Interviewer: The target is the protein TonB from Pseudoalteromonas, perhaps a single domain of it. Its sequence is: MTKKCFLYSVGVVLFSPVLFAKTHFADVQITHLYPDVAQAIWLRKSNNTPKYPIALAKKGIKGCAIYTFNIDSSGDVSDVELVSAIPTRVLPKEAKKLLRNSEWKIADGQNAGVEKRTTRIDYCMGGESVEQAQQQCIAQSKLACSTNN
The binder is a 72-residue minibinder, and the first reference is this starting design: MSEEEKREAIERMRRRIEETVERAERDPNVEDVIVQKFADREEYIEDGVITVDYRGNPRVVLAVRAILKRRQ

Here is the predicted structure of the unmutated complex.
Amino acid sequence: MTKKCFLYSVGVVLFSPVLFAKTHFADVQITHLYPDVAQAIWLRKSNNTPKYPIALAKKGIKGCAIYTFNIDSSGDVSDVELVSAIPTRVLPKEAKKLLRNSEWKIADGQNAGVEKRTTRIDYCMGGESVEQAQQQCIAQSKLACSTNN
Amino acid sequence: MSEEEKREAIERMRRRIEETVERAERDPNVEDVIVQKFADREEYIEDGVITVDYRGNPRVVLAVRAILKRRQ
């Protein structure tokens, strides 16, 4: 009389996991902090959402950075300096690149001039959709971008 | 464009994005996939509603970016 012990080896082989690339839903928020909008000489040329940096996505890095910088009378950016960031590595470098590559135009009713700005950038990954990622990013942009401890 | 036509256009775009994501996830040369929404800020902030003509003037762009493995 035969026993039913002969199929166990097949079951073990069939349980190998299938590895798929991980999909991230992402958003990037840019928040103007200074000067007050009524006083601002410059506006970003484009309001399009920036691309999420690949260097951050590959490492699963999300967070925020706050920078100060100058825009001269020609619209050129200089003196980009970090105020705060979470985390303090990798993410601030990408945020700095974003600001250095930004293009600026004169706001209606203003004349060209030198302006010092404070800008916040939030990088968010999470949720089950681009809408959820955007909601999370807007909420994050309203929280402190520094460790108080 | 009617409200129903706008909904149908949005749904077609989402299905296309989903299919692209599935292909990228199964590609052995792809390490990660990023899906991100790009939209004109004025359309989202002023109305809280997207008003778009997807046939010839899309105001919302969904992008799928496949991140390749560093060494093949």
């Amino acid at each position: 009389m035969t026993k039913k012990c002969f199929l166990y080896s097949v079951g073990v082989v069939l349980f190998s996991p299938v590895l798929f690339a991980k999909t991230h839903f992402a958003d990037v928020q840019i928040t103007h902090l200074y000067p007050d909008v009524a006083q601002a000489i410059w506006l970003r040329k484009s309001n399009n959402t920036p691309k999420y940096p690949i260097a951050l996505a590959k490492k699963g890095i999300k967070g925020c950075a706050i920078y100060t910088f100058n825009i001269d009378s020609s619209g050129d950016v200089s003196d980009v300096e970090l105020v705060s960031a979470i985390p303090t590595r990798v993410l601030p470098k990408e945020a700095k690149k974003l600001l250095r590559n930004s293009e600026w135009k004169i706001a209606d009713g203003q004349n060209a001039g030198v302006e010092k700005r404070t800008t916040r950038i939030d990088y968010c990954m999470g949720g089950e959709s681009v809408e959820q990622a955007q909601q999370q990013c807007i909420a994050q942009s309203k929280l402190a971008c520094s460790t108080n401890n | 464009m009617s409200e129903e036509e706008k909904r149908e256009a949005i749904e077609r775009m989402r299905r296309r994005i989903e299919e692209t994501v599935e292909r990228a996830e199964r590609d052995p040369n792809v390490e990660d996939v990023i899906v991100q929404k790009f939209a004109d800020r004025e359309e989202y902030i002023e109305d809280g509603v997207i008003t778009v003509d997807y046939r010839g003037n899309p105001r919302v762009v969904l992008a799928v970016r496949a991140i390749l493995k560093r060494r093949q």
Structures and binding effects here are all computed; they are plausible, but nobody has measured them. The first mutant carries one change, E31D. What does E31 do, and what follows?

Designer: E31 sits at the start of the binder's first strand, where it only grazes the target's A21, K22 and K58. The mutant ranks level with the reference, which stays as it is. D31's backbone now hydrogen-bonds with the backbone of the target's K22. Aspartate is shorter but keeps the negative charge, which probably explains why so little changes.

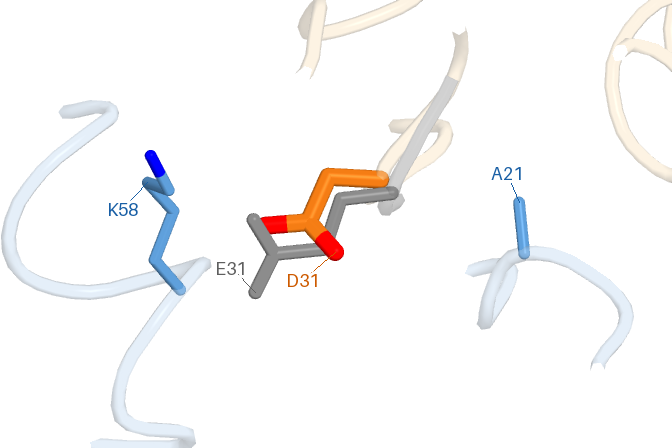
E31D in close-up, with the old side chain gray, the new one orange and the target's A21 and K58 blue. These views use one predicted model apiece and draw its polar contacts as dashes; the text follows the consensus of the predictions, so the two can differ.

Interviewer: Next is L62V, in the binder's third strand. What is L62 touching?

Designer: Very little: it brushes the target's V130. With valine, predicted affinity increases, and L62V becomes part of the reference. V62 rests firmly against V130, and E31's backbone picks up a hydrogen bond with the target's K22. A smaller branched side chain may simply fit better beside V130.

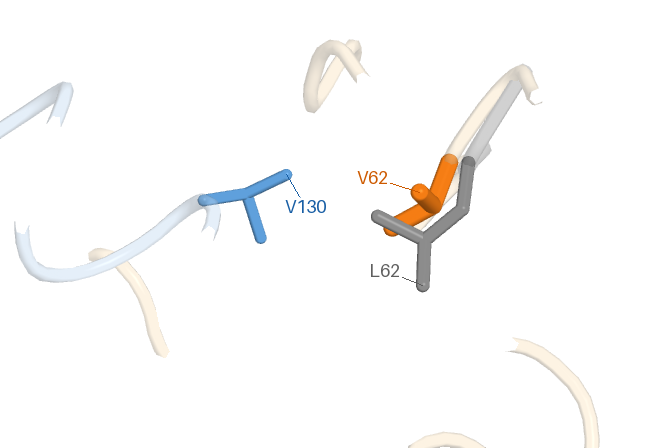
L62V in close-up beside the target's V130.

Interviewer: The next mutant has three changes: E25M in the first helix, D32K in the first strand and E46M in the second. What do the old residues contribute?

Designer: E25 hydrogen-bonds to the target's T23, D32 does the same with H24, and E46 has no lasting contact. The triple mutant ranks lower, so the reference stands. M25 lies against the target's L19, while K32 reaches the backbone of A57 and K58. Meanwhile V21 loses T23 and V62 loses V130. One possible factor is the new positive charge brought close to the target's K58, but three changes came together and none can be singled out.

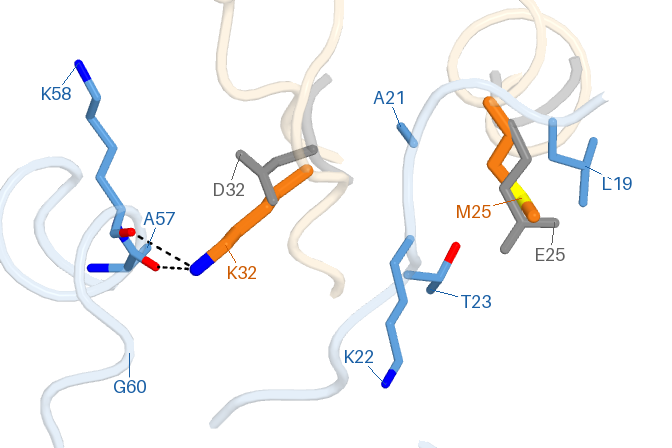
E25M and D32K in close-up, with the target's L19, T23, A57 and K58 among the residues shown.

Interviewer: Now D32Q alone. D32 holds the target's H24 through a hydrogen bond; what happens with glutamine there?

Designer: Predicted affinity is essentially unchanged, and D32 stays in the reference. Q32 still hydrogen-bonds to H24 and adds a bond to the backbone of the target's A57, though E31's backbone bond with K22 disappears. Glutamine is neutral but polar, so it can plausibly do much of aspartate's work here.

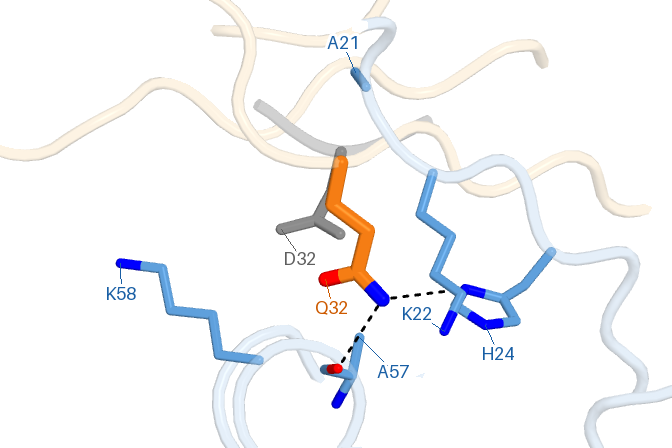
D32Q in close-up, with the target's H24, A57 and K58 among the residues shown.

Interviewer: V35L is next, in the middle of the first strand. What does V35 touch?

Designer: Its side chain lies against the target's F25 and V130, while its backbone pairs with H24 and A26. The leucine mutant ranks lower and is not carried forward. The backbone pairing survives, but L35 leans on T23 and F25 and no longer meets V130. Nearby, the binder's F38 loses T49 and K51. Leucine's extra bulk is a likely cause.

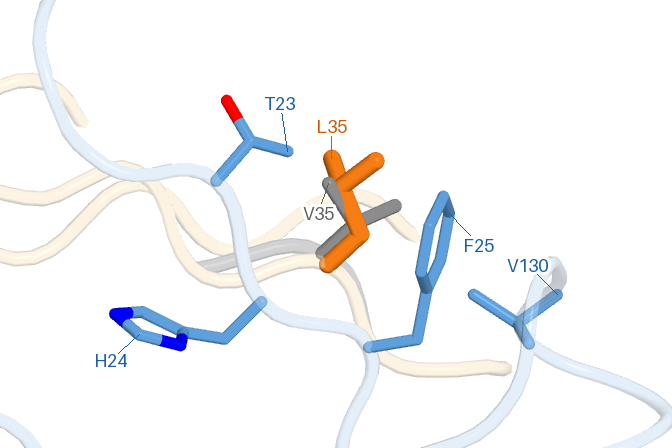
V35L in close-up against the target's T23, H24, F25 and V130.

Interviewer: Another triple mutant: E31K, E46P and G48P. What is at stake at those positions?

Designer: E31 offers its backbone bond with the target's K22; E46 and G48, both in the second strand, have no lasting contact. Predicted affinity decreases, and all three changes are dropped. K31 keeps the backbone bond, but V21 and V62 lose their places against T23 and V130. A lysine near the target's K22 and K58 puts like charges together, which may hurt, yet the two prolines could matter as much.

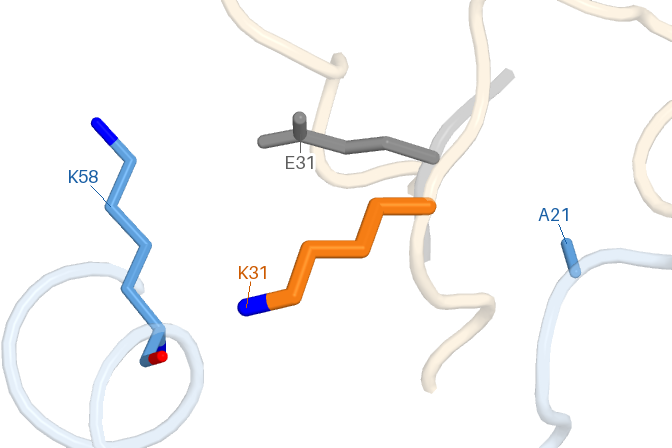
E31K in close-up near the target's A21 and K58.

Interviewer: Q36P comes next. What does Q36 do in the first strand?

Designer: Its side chain hydrogen-bonds to the backbone of the target's P50 and Y52 and lies over K51. The proline mutant ranks far lower, and the reference keeps Q36. The model no longer places the binder with any certainty, so there are no new contacts to read. Proline has no side-chain amide to replace those hydrogen bonds, which is the simplest inference.

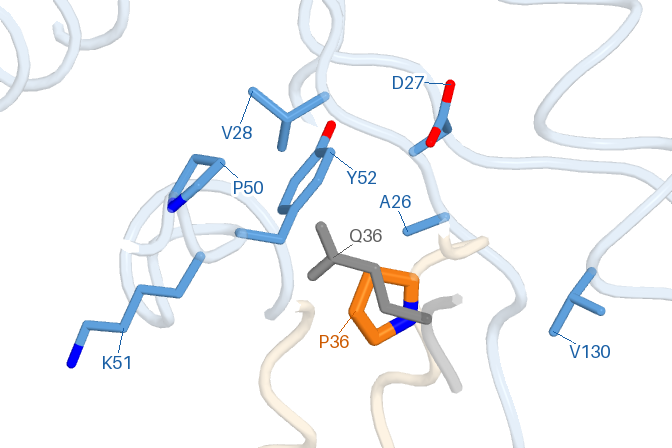
Q36P in close-up, with the target's P50, K51 and Y52 among the residues shown.

Interviewer: Then three changes at once: V30I, D32E and I67L. What do the originals hold?

Designer: V30, in the loop before the first strand, rests on the target's A21. D32 bonds to H24, and I67, in the third strand, sits against I54 and K58. The mutant ranks lower, and none of the changes is kept. E32 still bonds to H24 and also meets K58, but I30 merely skims A21 and L67 has no lasting contact. The binder's R65 also lets go of K51 and Y52. The added bulk at position 30 may contribute, though the trio hides each change's share.

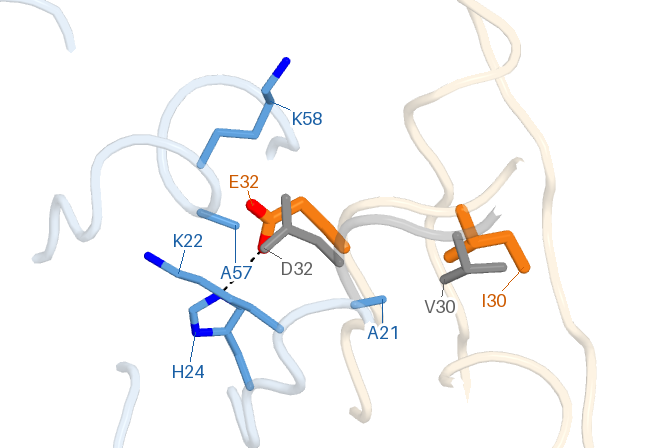
V30I and D32E in close-up, with the target's A21, H24 and K58 among the residues shown.

Interviewer: Back to position 31 with E31P. The backbone there pairs with the target's K22. How does proline do?

Designer: It ranks far lower, and E31 stays. The predicted complex loses its definition, leaving no contacts to compare. Aspartate and lysine both keep the backbone bond at this position, whereas proline lacks the backbone N–H that other residues have. That difference probably disturbs the strand's edge.

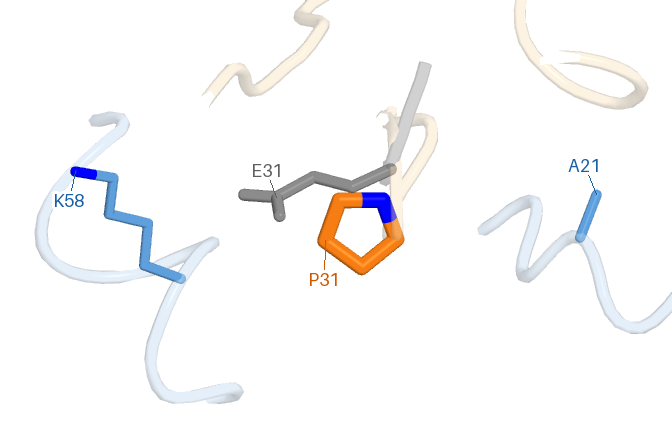
E31P in close-up near the target's A21 and K58.

Interviewer: Q36M now, replacing the glutamine that bonds to the backbone of P50 and Y52. What follows?

Designer: Predicted affinity decreases sharply, and the reference is unchanged. Once more the model cannot settle on a placement. Methionine is roughly as long as glutamine but lacks its polar amide, so length alone is apparently not enough.

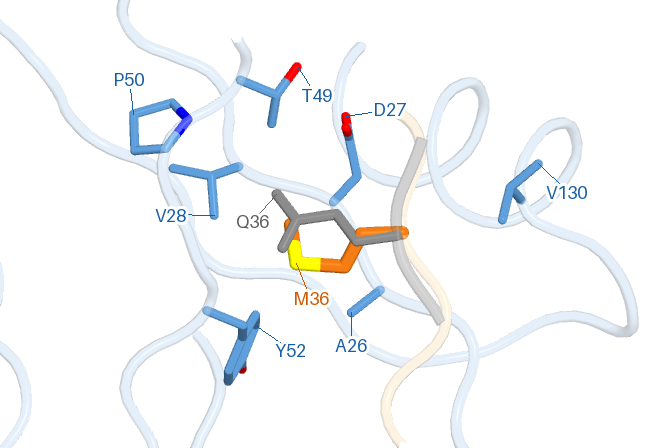
Q36M in close-up, with the target's T49, P50 and Y52 among the residues shown.

Interviewer: V35E puts an acid where valine meets the target's F25 and V130. Does the strand accept it?

Designer: Not in the predictions: the mutant ranks far lower, and V35 remains. No reliable placement comes out, so the new contacts are unknown. A negative charge facing two nonpolar side chains is a poor match, and that is the likely reason.

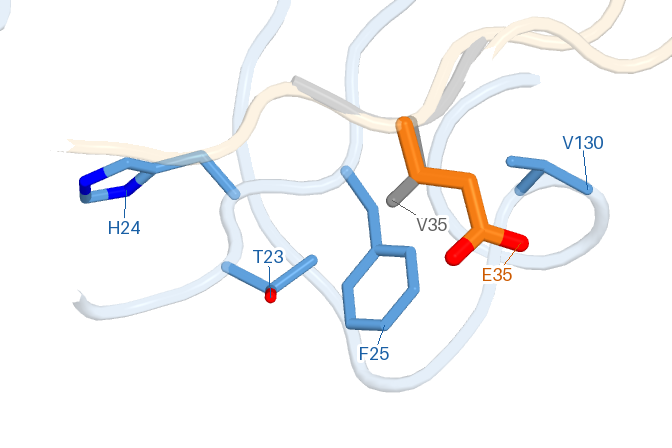
V35E in close-up against the target's T23, H24, F25 and V130.

Interviewer: And Q36R? Arginine can form hydrogen bonds, as the glutamine does with P50 and Y52.

Designer: Even so, predicted affinity falls steeply, and Q36 stays in the reference. The binder's position becomes uncertain here too. Arginine is larger than glutamine and positively charged, and the target's K51 is right there, so crowding or like-charge repulsion may outweigh its ability to hydrogen-bond.

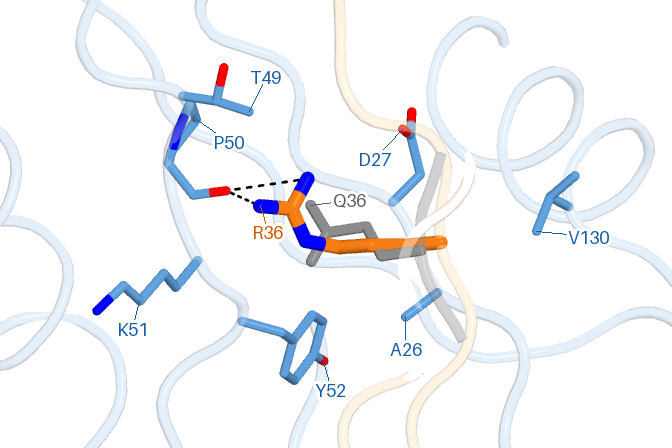
Q36R in close-up, with the target's P50, K51 and Y52 among the residues shown.

Interviewer: V30L is a single change in the loop, where valine rests on the target's A21. What does leucine do?

Designer: The mutant ranks lower, so valine stays. L30 only skims A21, and V62 loses V130, although Q36 gains contact with A26 and Y52. Leucine is probably a little too large for this spot, which also fits the weakened A21 contact seen with isoleucine.

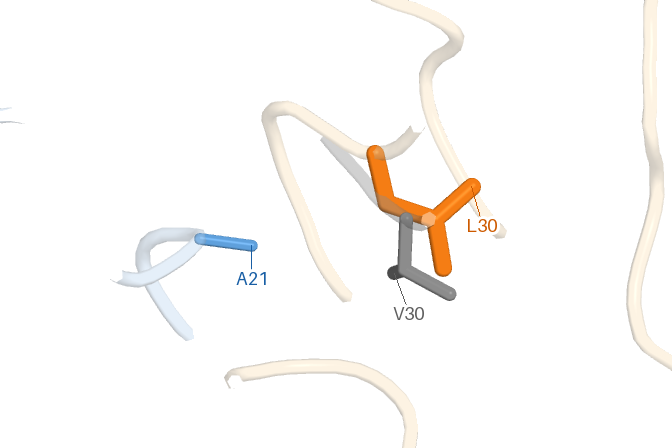
V30L in close-up beside the target's A21.

Interviewer: The next mutant combines E25M, V33N and V35K. What do those three residues hold?

Designer: E25 bonds to the target's T23. V33 lies against T23 and pairs through its backbone with K22 and H24. V35 covers F25 and V130 and pairs with H24 and A26. The mutant ranks far lower, and the reference holds. Its placement is unreliable, so no new contacts can be trusted. Two nonpolar strand residues become polar or charged, a plausible cause, but the changes are not separated.

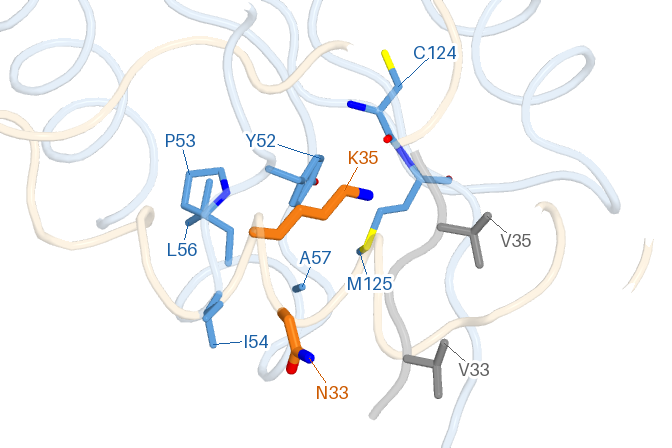
V33N and V35K laid onto the earlier design's pose, with the target's Y52, I54 and A57 among the residues shown.

Interviewer: D40E is next, near the end of the first strand. Does D40 touch anything?

Designer: Nothing lasting. Predicted affinity nevertheless increases, and E40 joins the reference. E40 has no lasting contact either, though the whole binder shifts on the target. The listed contacts don't explain the gain.

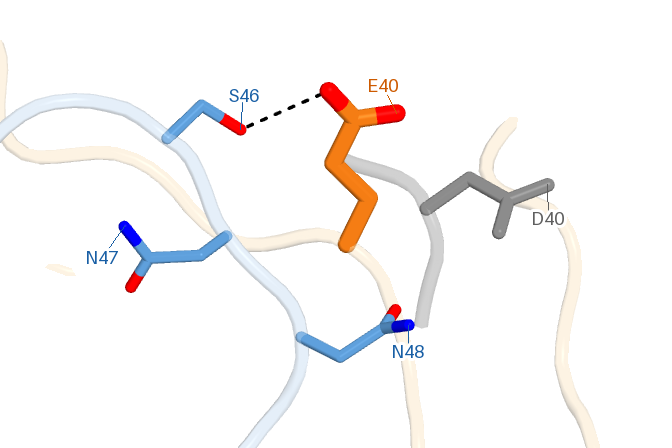
D40E in close-up near the target's S46, N47 and N48.

Interviewer: V33A trims the valine that rests on the target's T23 while its backbone pairs with K22 and H24. What is the result?

Designer: It ranks far lower, and V33 stays. The model loses confidence in where the binder sits. Alanine is also nonpolar but much smaller, so the lost bulk over T23 is the likely culprit.

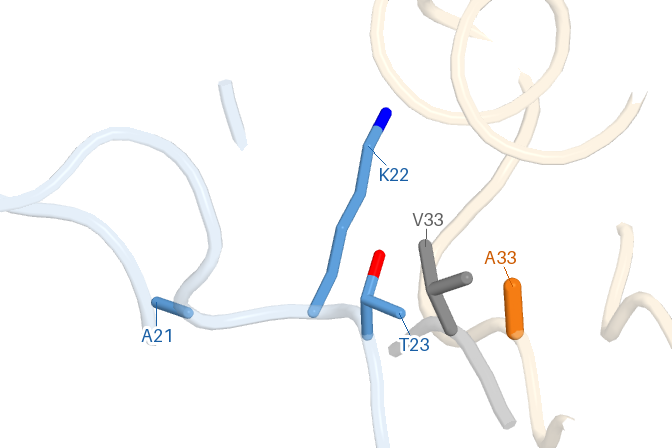
V33A in close-up beside the target's A21, K22 and T23.

Interviewer: F38L, still in the first strand. What does the phenylalanine touch?

Designer: The target's T49 and P50. With leucine, predicted affinity drops sharply, and F38 is retained. L38 still meets T49 but not P50, and R65 loses its hydrogen bond to the backbone of Y52. The binder's R14 gains a salt bridge with the target's E131, yet that does not rescue the mutant. Losing the broad aromatic ring is a reasonable explanation.

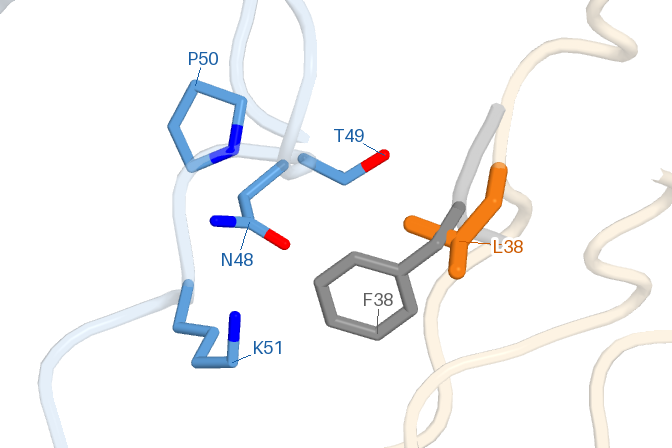
F38L in close-up against the target's N48, T49, P50 and K51.

Interviewer: Now E18R in the first helix, D47K in the second strand and Y54R in a loop, all together. Do the old residues make contacts?

Designer: None that last. The triple mutant ranks far higher and becomes the reference. K47 lies against the target's V130 and forms a salt bridge with E131, and R14 forms one with E131 too. E40 now hydrogen-bonds to Q134. Replacing an acid with a base near E131 is a sensible partial reason, but R18 and R54 touch nothing lasting, and the three changes were never separated.

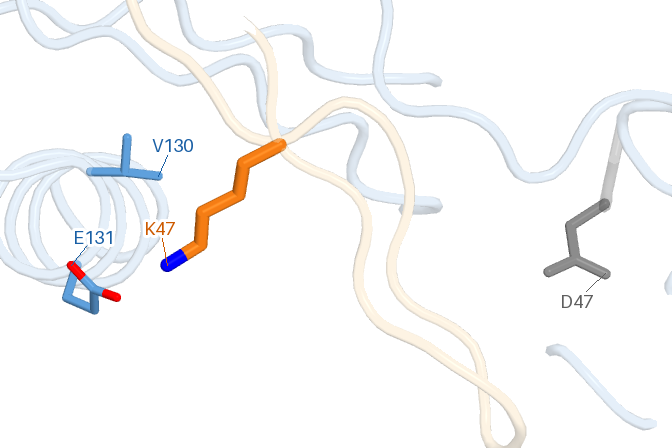
D47K in close-up, with the old binder laid onto the new pose beside the target's V130 and E131.

Interviewer: Which design is the best overall?

Designer: The one that mutant leaves as the reference. It carries L62V, D40E, E18R, D47K and Y54R, and it ranks far higher than the starting design in the predictions. Its sequence is: MSEEEKREAIERMRRRIRETVERAERDPNVEDVIVQKFAEREEYIEKGVITVDRRGNPRVVVAVRAILKRRQ

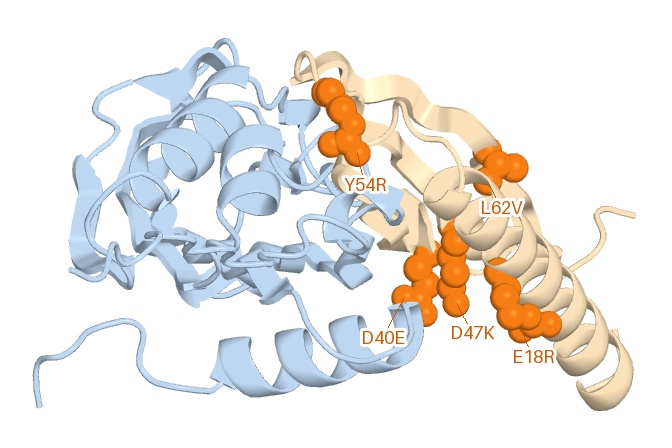
The whole final complex, with the target pale blue, the binder pale orange and the changed side chains as orange spheres.

Interviewer: So what does this target want from a binder?

Designer: Above all, the predictions favor an intact first strand, residues 31 to 38, running along the target's K22 to A26. Position 33 needs valine's bulk over T23, since alanine alone ranks far lower. Position 35 also favors valine, between F25 and V130: leucine costs something, and glutamate costs far more. Position 36 favors glutamine, whose side chain holds the backbone of P50 and Y52; proline, methionine and arginine all fail badly. Position 38 favors an aromatic ring near T49, P50 and K51.

Interviewer: And around that core?

Designer: Position 30 favors a side chain no larger than valine against A21. Position 31 tolerates either acid, but proline should be avoided. In the final model E31 and D32 both form salt bridges with the target's K58. Position 32 accepts aspartate or glutamine, while lysine and glutamate appear there only in groups that rank lower, so their own effects remain open. Valine at 62 is preferred to leucine, and glutamate at 40 to aspartate, the latter without a clear reason.

Interviewer: What about charge?

Designer: The predictions favor a positive side chain facing E131, as K47 and R14 provide, though K47's share of that large gain is unproven. Near K22 and K58, acids look like the safer choice, since the lysines tried there came only in lower-ranking groups. What to avoid is clearer: charge at position 35, proline at 31 or 36, and the loss of bulk at 33 or of the ring at 38.